# A nanobody against a DUF309 domain-containing protein

The target is a DUF309 domain-containing protein from Planctomycetota: MIVERDARRRHPLKIAINWPPCIDRLKRRVQIVTEEFPEQYREGLRLFNDEEFFECHEVLEELWSETVGADRKFLQGLIQAAVALFHFGNENFGGAKKLYLSAHKNLDLFGDEFMGIQLSLFLLDFRQCFQELLDNTEAYPTTVGIRDELVPKIRYVSEGQRS

The starting binder is a nanobody of 117 residues: EVQLVESGGGLVQPGGSLTLSCAASGFTFSEAVMAWYRQAPGKKRELVAYITSNDRTKYMKSVKGRFTISRDNAKNSVYLQMNSLRAEDTAVYYCAAMGLNTPRLYWGQGTLVTVSS

A model of the two together, with the target as the first chain:
Amino acid sequence: MIVERDARRRHPLKIAINWPPCIDRLKRRVQIVTEEFPEQYREGLRLFNDEEFFECHEVLEELWSETVGADRKFLQGLIQAAVALFHFGNENFGGAKKLYLSAHKNLDLFGDEFMGIQLSLFLLDFRQCFQELLDNTEAYPTTVGIRDELVPKIRYVSEGQRS
Amino acid sequence: EVQLVESGGGLVQPGGSLTLSCAASGFTFSEAVMAWYRQAPGKKRELVAYITSNDRTKYMKSVKGRFTISRDNAKNSVYLQMNSLRAEDTAVYYCAAMGLNTPRLYWGQGTLVTVSS
Repeated sequence: MIVERDARRRHPLKIAINWPPCIDRLKRRVQIVTEEFPEQYREGLRLFNDEEFFECHEVLEELWSETVGADRKFLQGLIQAAVALFHFGNENFGGAKKLYLSAHKNLDLFGDEFMGIQLSLFLLDFRQCFQELLDNTEAYPTTVGIRDELVPKIRYVSEGQRS
Repeated sequence: EVQLVESGGGLVQPGGSLTLSCAASGFTFSEAVMAWYRQAPGKKRELVAYITSNDRTKYMKSVKGRFTISRDNAKNSVYLQMNSLRAEDTAVYYCAAMGLNTPRLYWGQGTLVTVSS
């Protein structure tokens, strides 16, 4: 696909598009969605995906303090998820369990997509990551630890995928 | 009510050392994550180091190897040993705490560290 929808192209050769949208078009669509949100939100998501969970919570908490309504409750859930993962990674299992449950309580109120992310997919991965800890009935599990391959990533909603 | 009281700031020469202390009250200190932040004039406040309830630590890149965070649960205190100080370490340093059941951070009043010849 040539970048036909780019008005700067001086050669609008309308060759029949028989190639799917190029990477630049998909990347630009994802960028537009993320650019519609505050810098603190975008930075928080990046930190989350870099597994910098303590830093993620501090950036998102700053945004949360300025936010009202449904978005505030959603941010609270994401913050709790980040801190739950932080505790799990540091083997603070009591705190990890409590914040995991609190994060789900808040995030389960929303649909499959919210604030530019694929929320239901995140929650599935988040539960899978915690499943072994949740299944343990011992007060202080000694054989449970966070599994790097199960640490959830937040995936963005692409506007191109809606079409 | 949660209180965090920093002390130990002051003026120090480049290459010098300083120990910051933070006395905590009003929460279960042994279960909290304790942190040091700093804010230089005109800059955003940034995380310097944290220490978990089970003594795991993390440091920002520019201070790793020079600064050491530690805690004494018997004294409800957290410390920051700062060695090989540089001019860029000049900032107000804040003690912070995150409790077990909430991601909310509680903040101290700050203590000024000035590194200058």

The site is mostly helical. Target F54, H57, V83 and F86 form a largely nonpolar patch, met by binder V33, Y50 and M98. The nanobody's CDR2 loop reaches target E52, E55 and G89 to E91, while CDR3 extends to target I79, G95 and K98. Numbering runs sequentially along each chain and follows no antibody scheme.

Every structure here, like every gain, loss or tie in binding, is computed rather than measured. Each mutant is made from the current lead, initially the starting binder, and compared with it.

## The aromatic patch and its acidic border

The K58N/M98L mutant alters binder K58, which forms salt bridges with target E52 and E55, and M98, which lies against target F54, H57, V83 and F86. In predicted binding, it is far inferior to the current lead. It cannot be placed reliably on the target, so contacts cannot distinguish the lost charge from the altered packing.

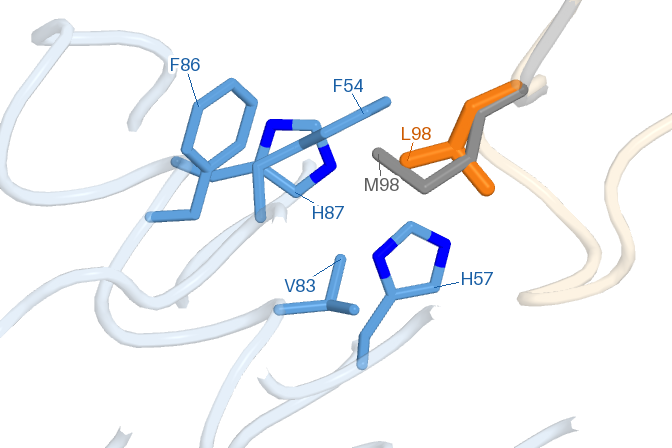
M98L is overlaid on the earlier pose near target F54, H57, V83 and F86, with the old side chain gray, the new one orange and target residues blue. Each close-up shows one of several predicted models, with close polar atoms joined by dashes; the text follows the consensus of the predictions, so the two can differ.

In M98E/R104G, the same methionine becomes glutamate, and binder R104, which only grazes target E61, loses its side chain. The computed result is a large loss of binding. No dependable pose emerges. Burying a carboxylate among nonpolar groups is probably costly, though glycine may also loosen the loop.

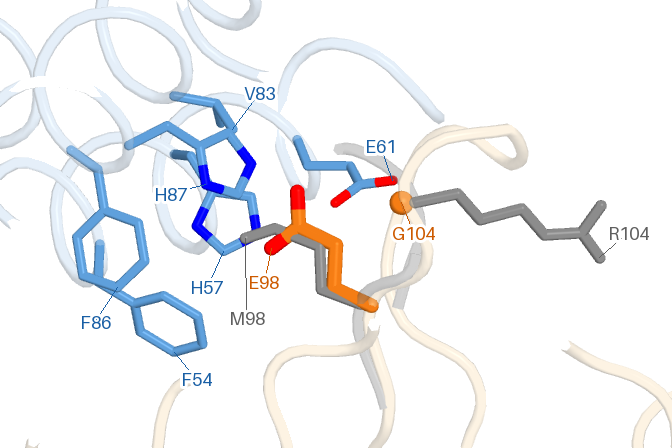
M98E/R104G is overlaid on the earlier pose near target F54, H57, E61 and F86.

The M98L/P103R mutant revisits leucine at the aromatic patch and replaces binder P103, which touches target I79 and V83 and hydrogen-bonds through its backbone to H57. Its affinity is estimated to be close to that of the current lead, which stays.

Binder L98 keeps target F54 and F86 but loses H57 and V83. Binder R103 retains the backbone bond, lies along target W64 and I79, and forms a salt bridge with E61, perhaps offsetting the lost packing. Since leucine is tolerated here, K58N becomes the likelier cause of the loss in K58N/M98L.

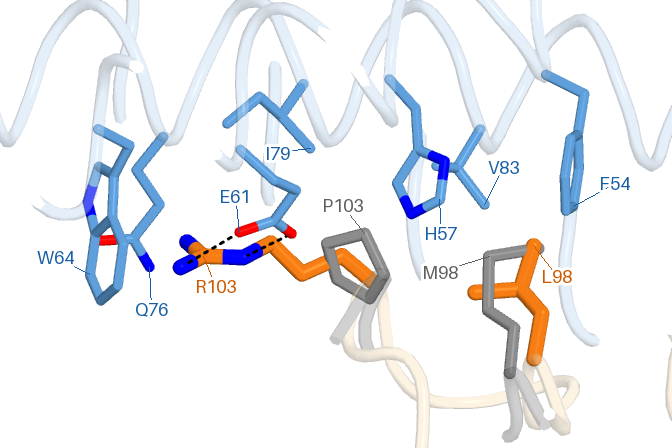
M98L/P103R is shown with target F54, H57, E61, W64, I79 and V83.

## CDR3 along the helices, and the CDR2 flank

The T102N/R104T mutant changes binder T102, which has no lasting target contact, and R104, at the fringe of target E61. These edits are predicted to make the binder superior to the current lead, and both are carried forward. Binder N102 also lacks a steady partner, but the T104 backbone now hydrogen-bonds to target E61, and binder S53 gains a bond to target N92. The loop may sit better against the helix, although neither edit can be credited alone.

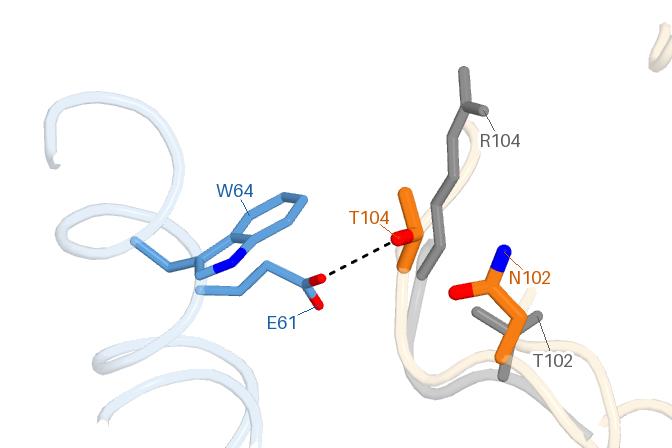
T102N/R104T is shown with target E61 and W64.

In M98V/P103N, the edits fall on binder M98, at the aromatic patch, and P103, which in the current lead touches target I79, Q80 and V83. Modelled binding shows a large loss, and the new contacts are too uncertain to read. Valine lacks methionine's reach and asparagine is more polar and flexible than proline, so both may weaken the packing.

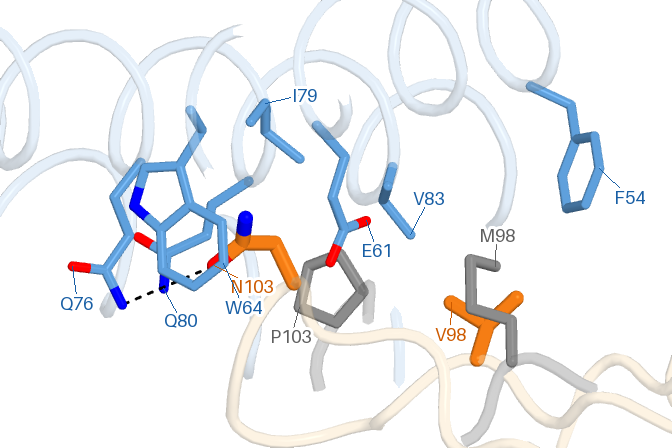
M98V/P103N is shown with target F54, I79, Q80 and V83.

The R56T/T104N mutant replaces binder R56, which rests on target N90 and forms a salt bridge with E91, and T104, whose backbone bonds to target E61. Its estimated affinity is lower than that of the current lead. Binder T56 scarcely reaches target N90, and binder N104 touches target E61 without the hydrogen bond. Either missing polar link could account for the decline.

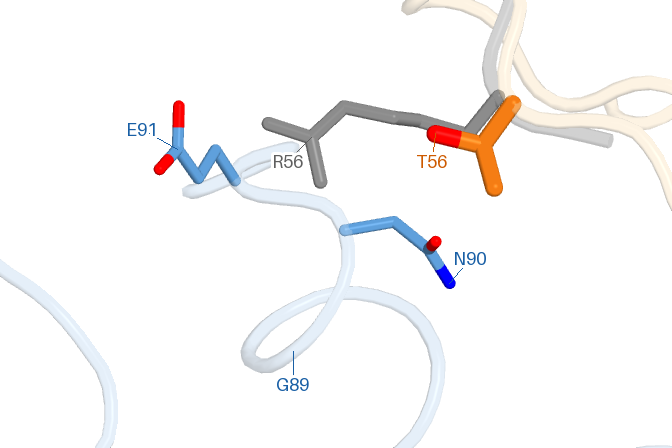
R56T is shown with target G89, N90 and E91.

With K58Y/P103S, the binder exchanges the lysine that pairs with target E52 and E55 and the proline that covers target I79, Q80 and V83. The prediction makes it far inferior to the current lead. Binder Y58 merely brushes target E55, while S103 keeps the backbone bond to target H57 but packs only against V83. A neutral ring cannot replace the salt bridges, and serine probably leaves nonpolar surface uncovered.

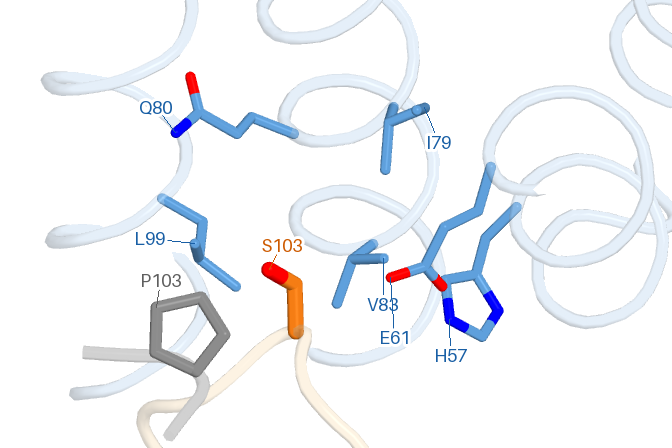
P103S is shown with target H57, I79, Q80 and V83.

The P103I/L105H mutant changes that proline together with binder L105, which leans on target H57 and E58. The computed result is a loss of binding. Binder H105 gains a hydrogen bond to target E58, but I103 meets target W64 and I79 with neither the V83 contact nor the backbone bond to H57. Binder M98 also loses target V83, and binder L100 loses target G95, suggesting that the loop is displaced.

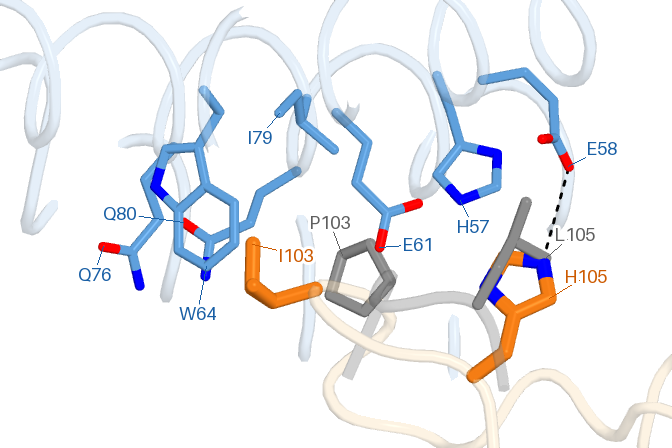
P103I/L105H is shown with target H57, E58, W64 and I79.

In M98G/L100I, binder M98 gives up the side chain that fills the aromatic patch, and L100, which touches target G95, becomes isoleucine. Affinity is estimated to be far lower than that of the current lead. The model finds no trustworthy arrangement. A gap over target F54 and F86 is a plausible cause, though isoleucine's share is unknown.

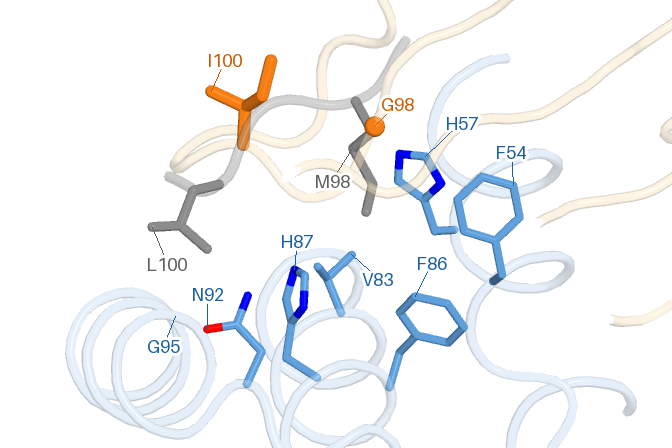
M98G/L100I is shown with target F54, H57, V83, F86 and G95.

The R56H/L105V mutant shortens binder R56, the partner of target N90 and E91, and L105, the neighbor of target H57 and E58. It is expected to bind far less well than the current lead. Its pose is unresolved, but histidine, shorter and mostly neutral, probably substitutes poorly in the salt bridge, and valine may fall short of the helix.

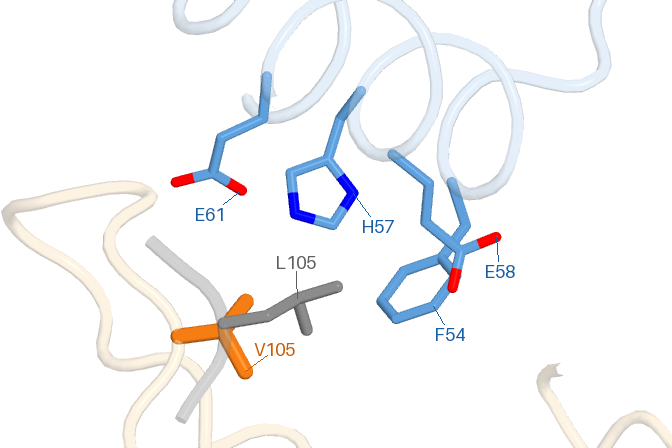
L105V is shown with target F54, H57, E58 and E61.

## Around target H87 to K98, and the adjoining helices

The G99P/L100Q mutant alters binder G99, which has no persistent contact, and L100, beside target G95. Modelled binding shows parity with the current lead, and the pair is not adopted. Binder Q100 still touches target G95 and adds a backbone hydrogen bond to H87, while binder P99 finds no partner. The bond may be worth little, or proline's constraint may cancel its benefit.

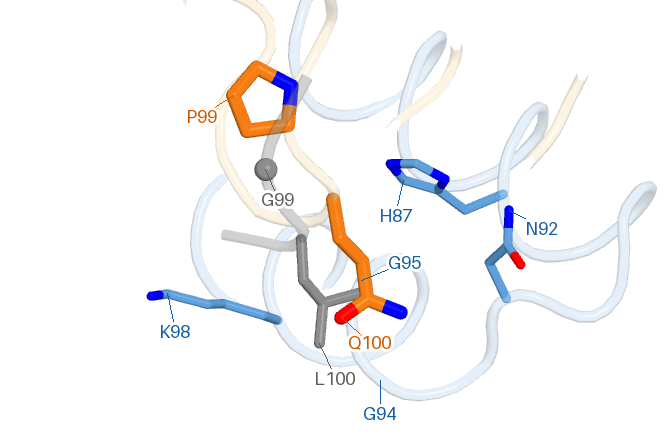
G99P/L100Q is shown with target H87, N92, G95 and K98.

In E31D/L100Q, the same replacement beside target G95 accompanies an edit to binder E31, a CDR1 residue without steady contacts. The estimated affinity is higher, and this mutant becomes the current lead. Binder Q100 bonds through its backbone to target H87 and now also touches and hydrogen-bonds to N92, which loses its bond to binder S53. Glutamine's amide plausibly suits this polar edge. Binder D31 makes no steady contact, but an indirect contribution cannot be excluded.

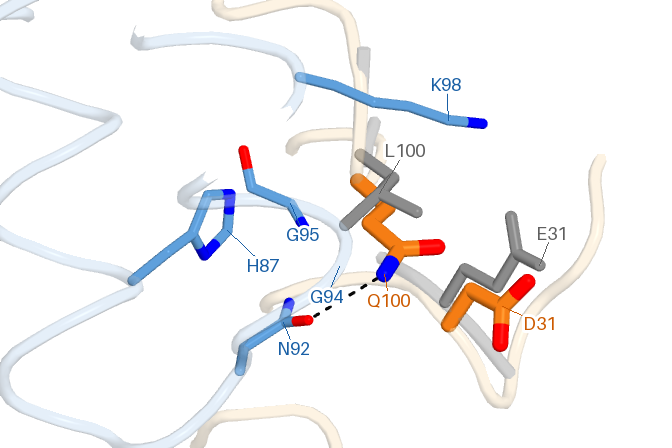
E31D/L100Q is shown with target H87, N92, G95 and K98.

The Q100L/P103V mutant replaces the binder glutamine bonded to target H87 and N92, and the proline resting on target I79 and V83. In predicted binding, it is inferior to the current lead. Binder L100 keeps the backbone bond to target H87 but loses N92. Binder V103 preserves proline's contacts, yet the hydrogen bonds from binder R56 to target G89 and from binder T104 to target E61 disappear. Both the missing amide and a subtle change in loop shape may contribute.

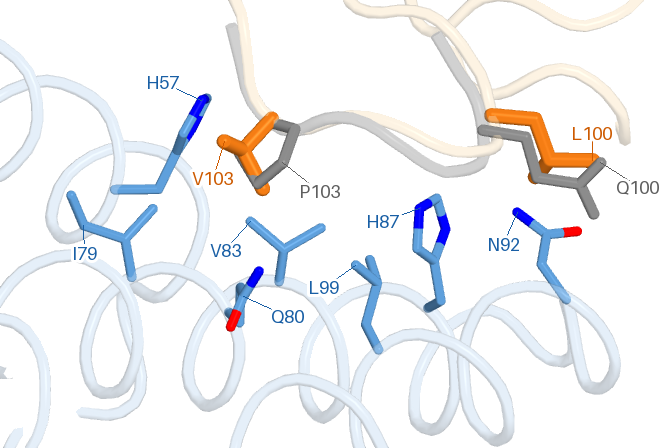
Q100L/P103V is shown with target H57, I79, V83, H87 and N92.

In N54S/P103S, serines replace binder N54, which hydrogen-bonds to the backbone of target N90, and P103, which engages target H57, I79 and V83. The computed result is a large loss of binding. Binder S54 hardly meets target N90, and S103 retains only target V83. Binder R56 and V33 also lose packing, which a new salt bridge between binder K44 and target E62 apparently cannot repay. Both mutants containing P103S fare very poorly, although neither isolates it.

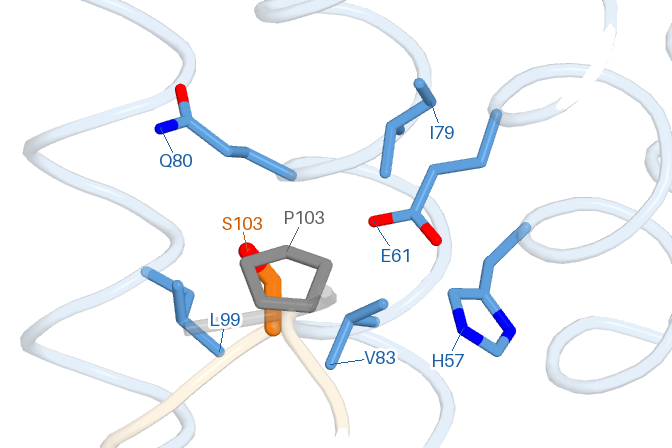
P103S is shown with target H57, I79, V83 and L99.

The Q100E/N101D mutant converts two binder amides to acids: Q100, bonded to target H87 and N92, and N101, which lies against target K98. Its affinity is estimated to be higher than that of the current lead, and both edits are kept. Binder E100 preserves glutamine's hydrogen bonds, touches target G95 and forms a salt bridge with K98. Binder D101 only skims target K98 and L99. Charge complementarity with the lysine is the likely benefit, though the two edits are not tested apart.

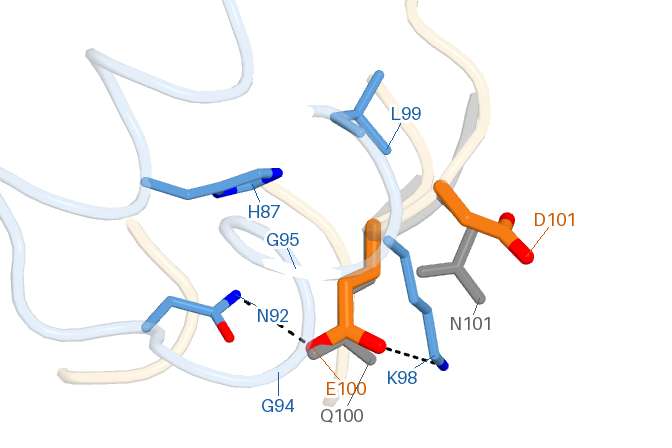
Q100E/N101D is shown with target H87, N92, G95, K98 and L99.

## The interface as a whole

The best design carries E31D/L100E/N101D/T102N/R104T and is predicted to bind far better than the starting binder, with a confidently modelled interface. Its sequence is: EVQLVESGGGLVQPGGSLTLSCAASGFTFSDAVMAWYRQAPGKKRELVAYITSNDRTKYMKSVKGRFTISRDNAKNSVYLQMNSLRAEDTAVYYCAAMGEDNPTLYWGQGTLVTVSS

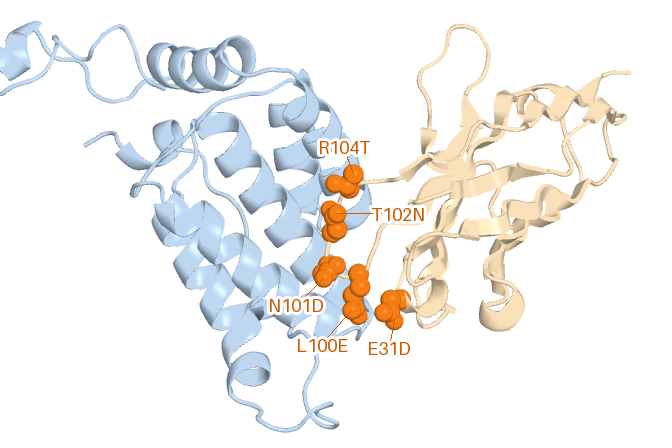
The final complex is shown with the target pale blue, the binder pale orange and the side chains that differ from the start as orange spheres.

The predictions favor a nonpolar center over target F54 and F86, supplied by binder V33, L47, Y50 and a long, flexible M98. They favor keeping binder P103 against target I79 and V83 and binder L105 against target H57, with backbone bonds from binder P103 and T104 to target H57 and E61, respectively. Leucine at binder position 98 with arginine at 103 is tolerated, without a gain.

Around this center, they favor matched charges and hydrogen bonds: binder K58 for target E52 and E55, binder R56 for target E91, binder N54 for the target N90 backbone, and binder E100 for target N92 and K98. The predicted gains come from changing lightly engaged positions while the center stays intact. With the caution that all edits come in pairs, the predictions argue against a small or acidic residue at binder position 98, small polar or beta-branched residues at 103, and removal of the positive charge at 56 or 58.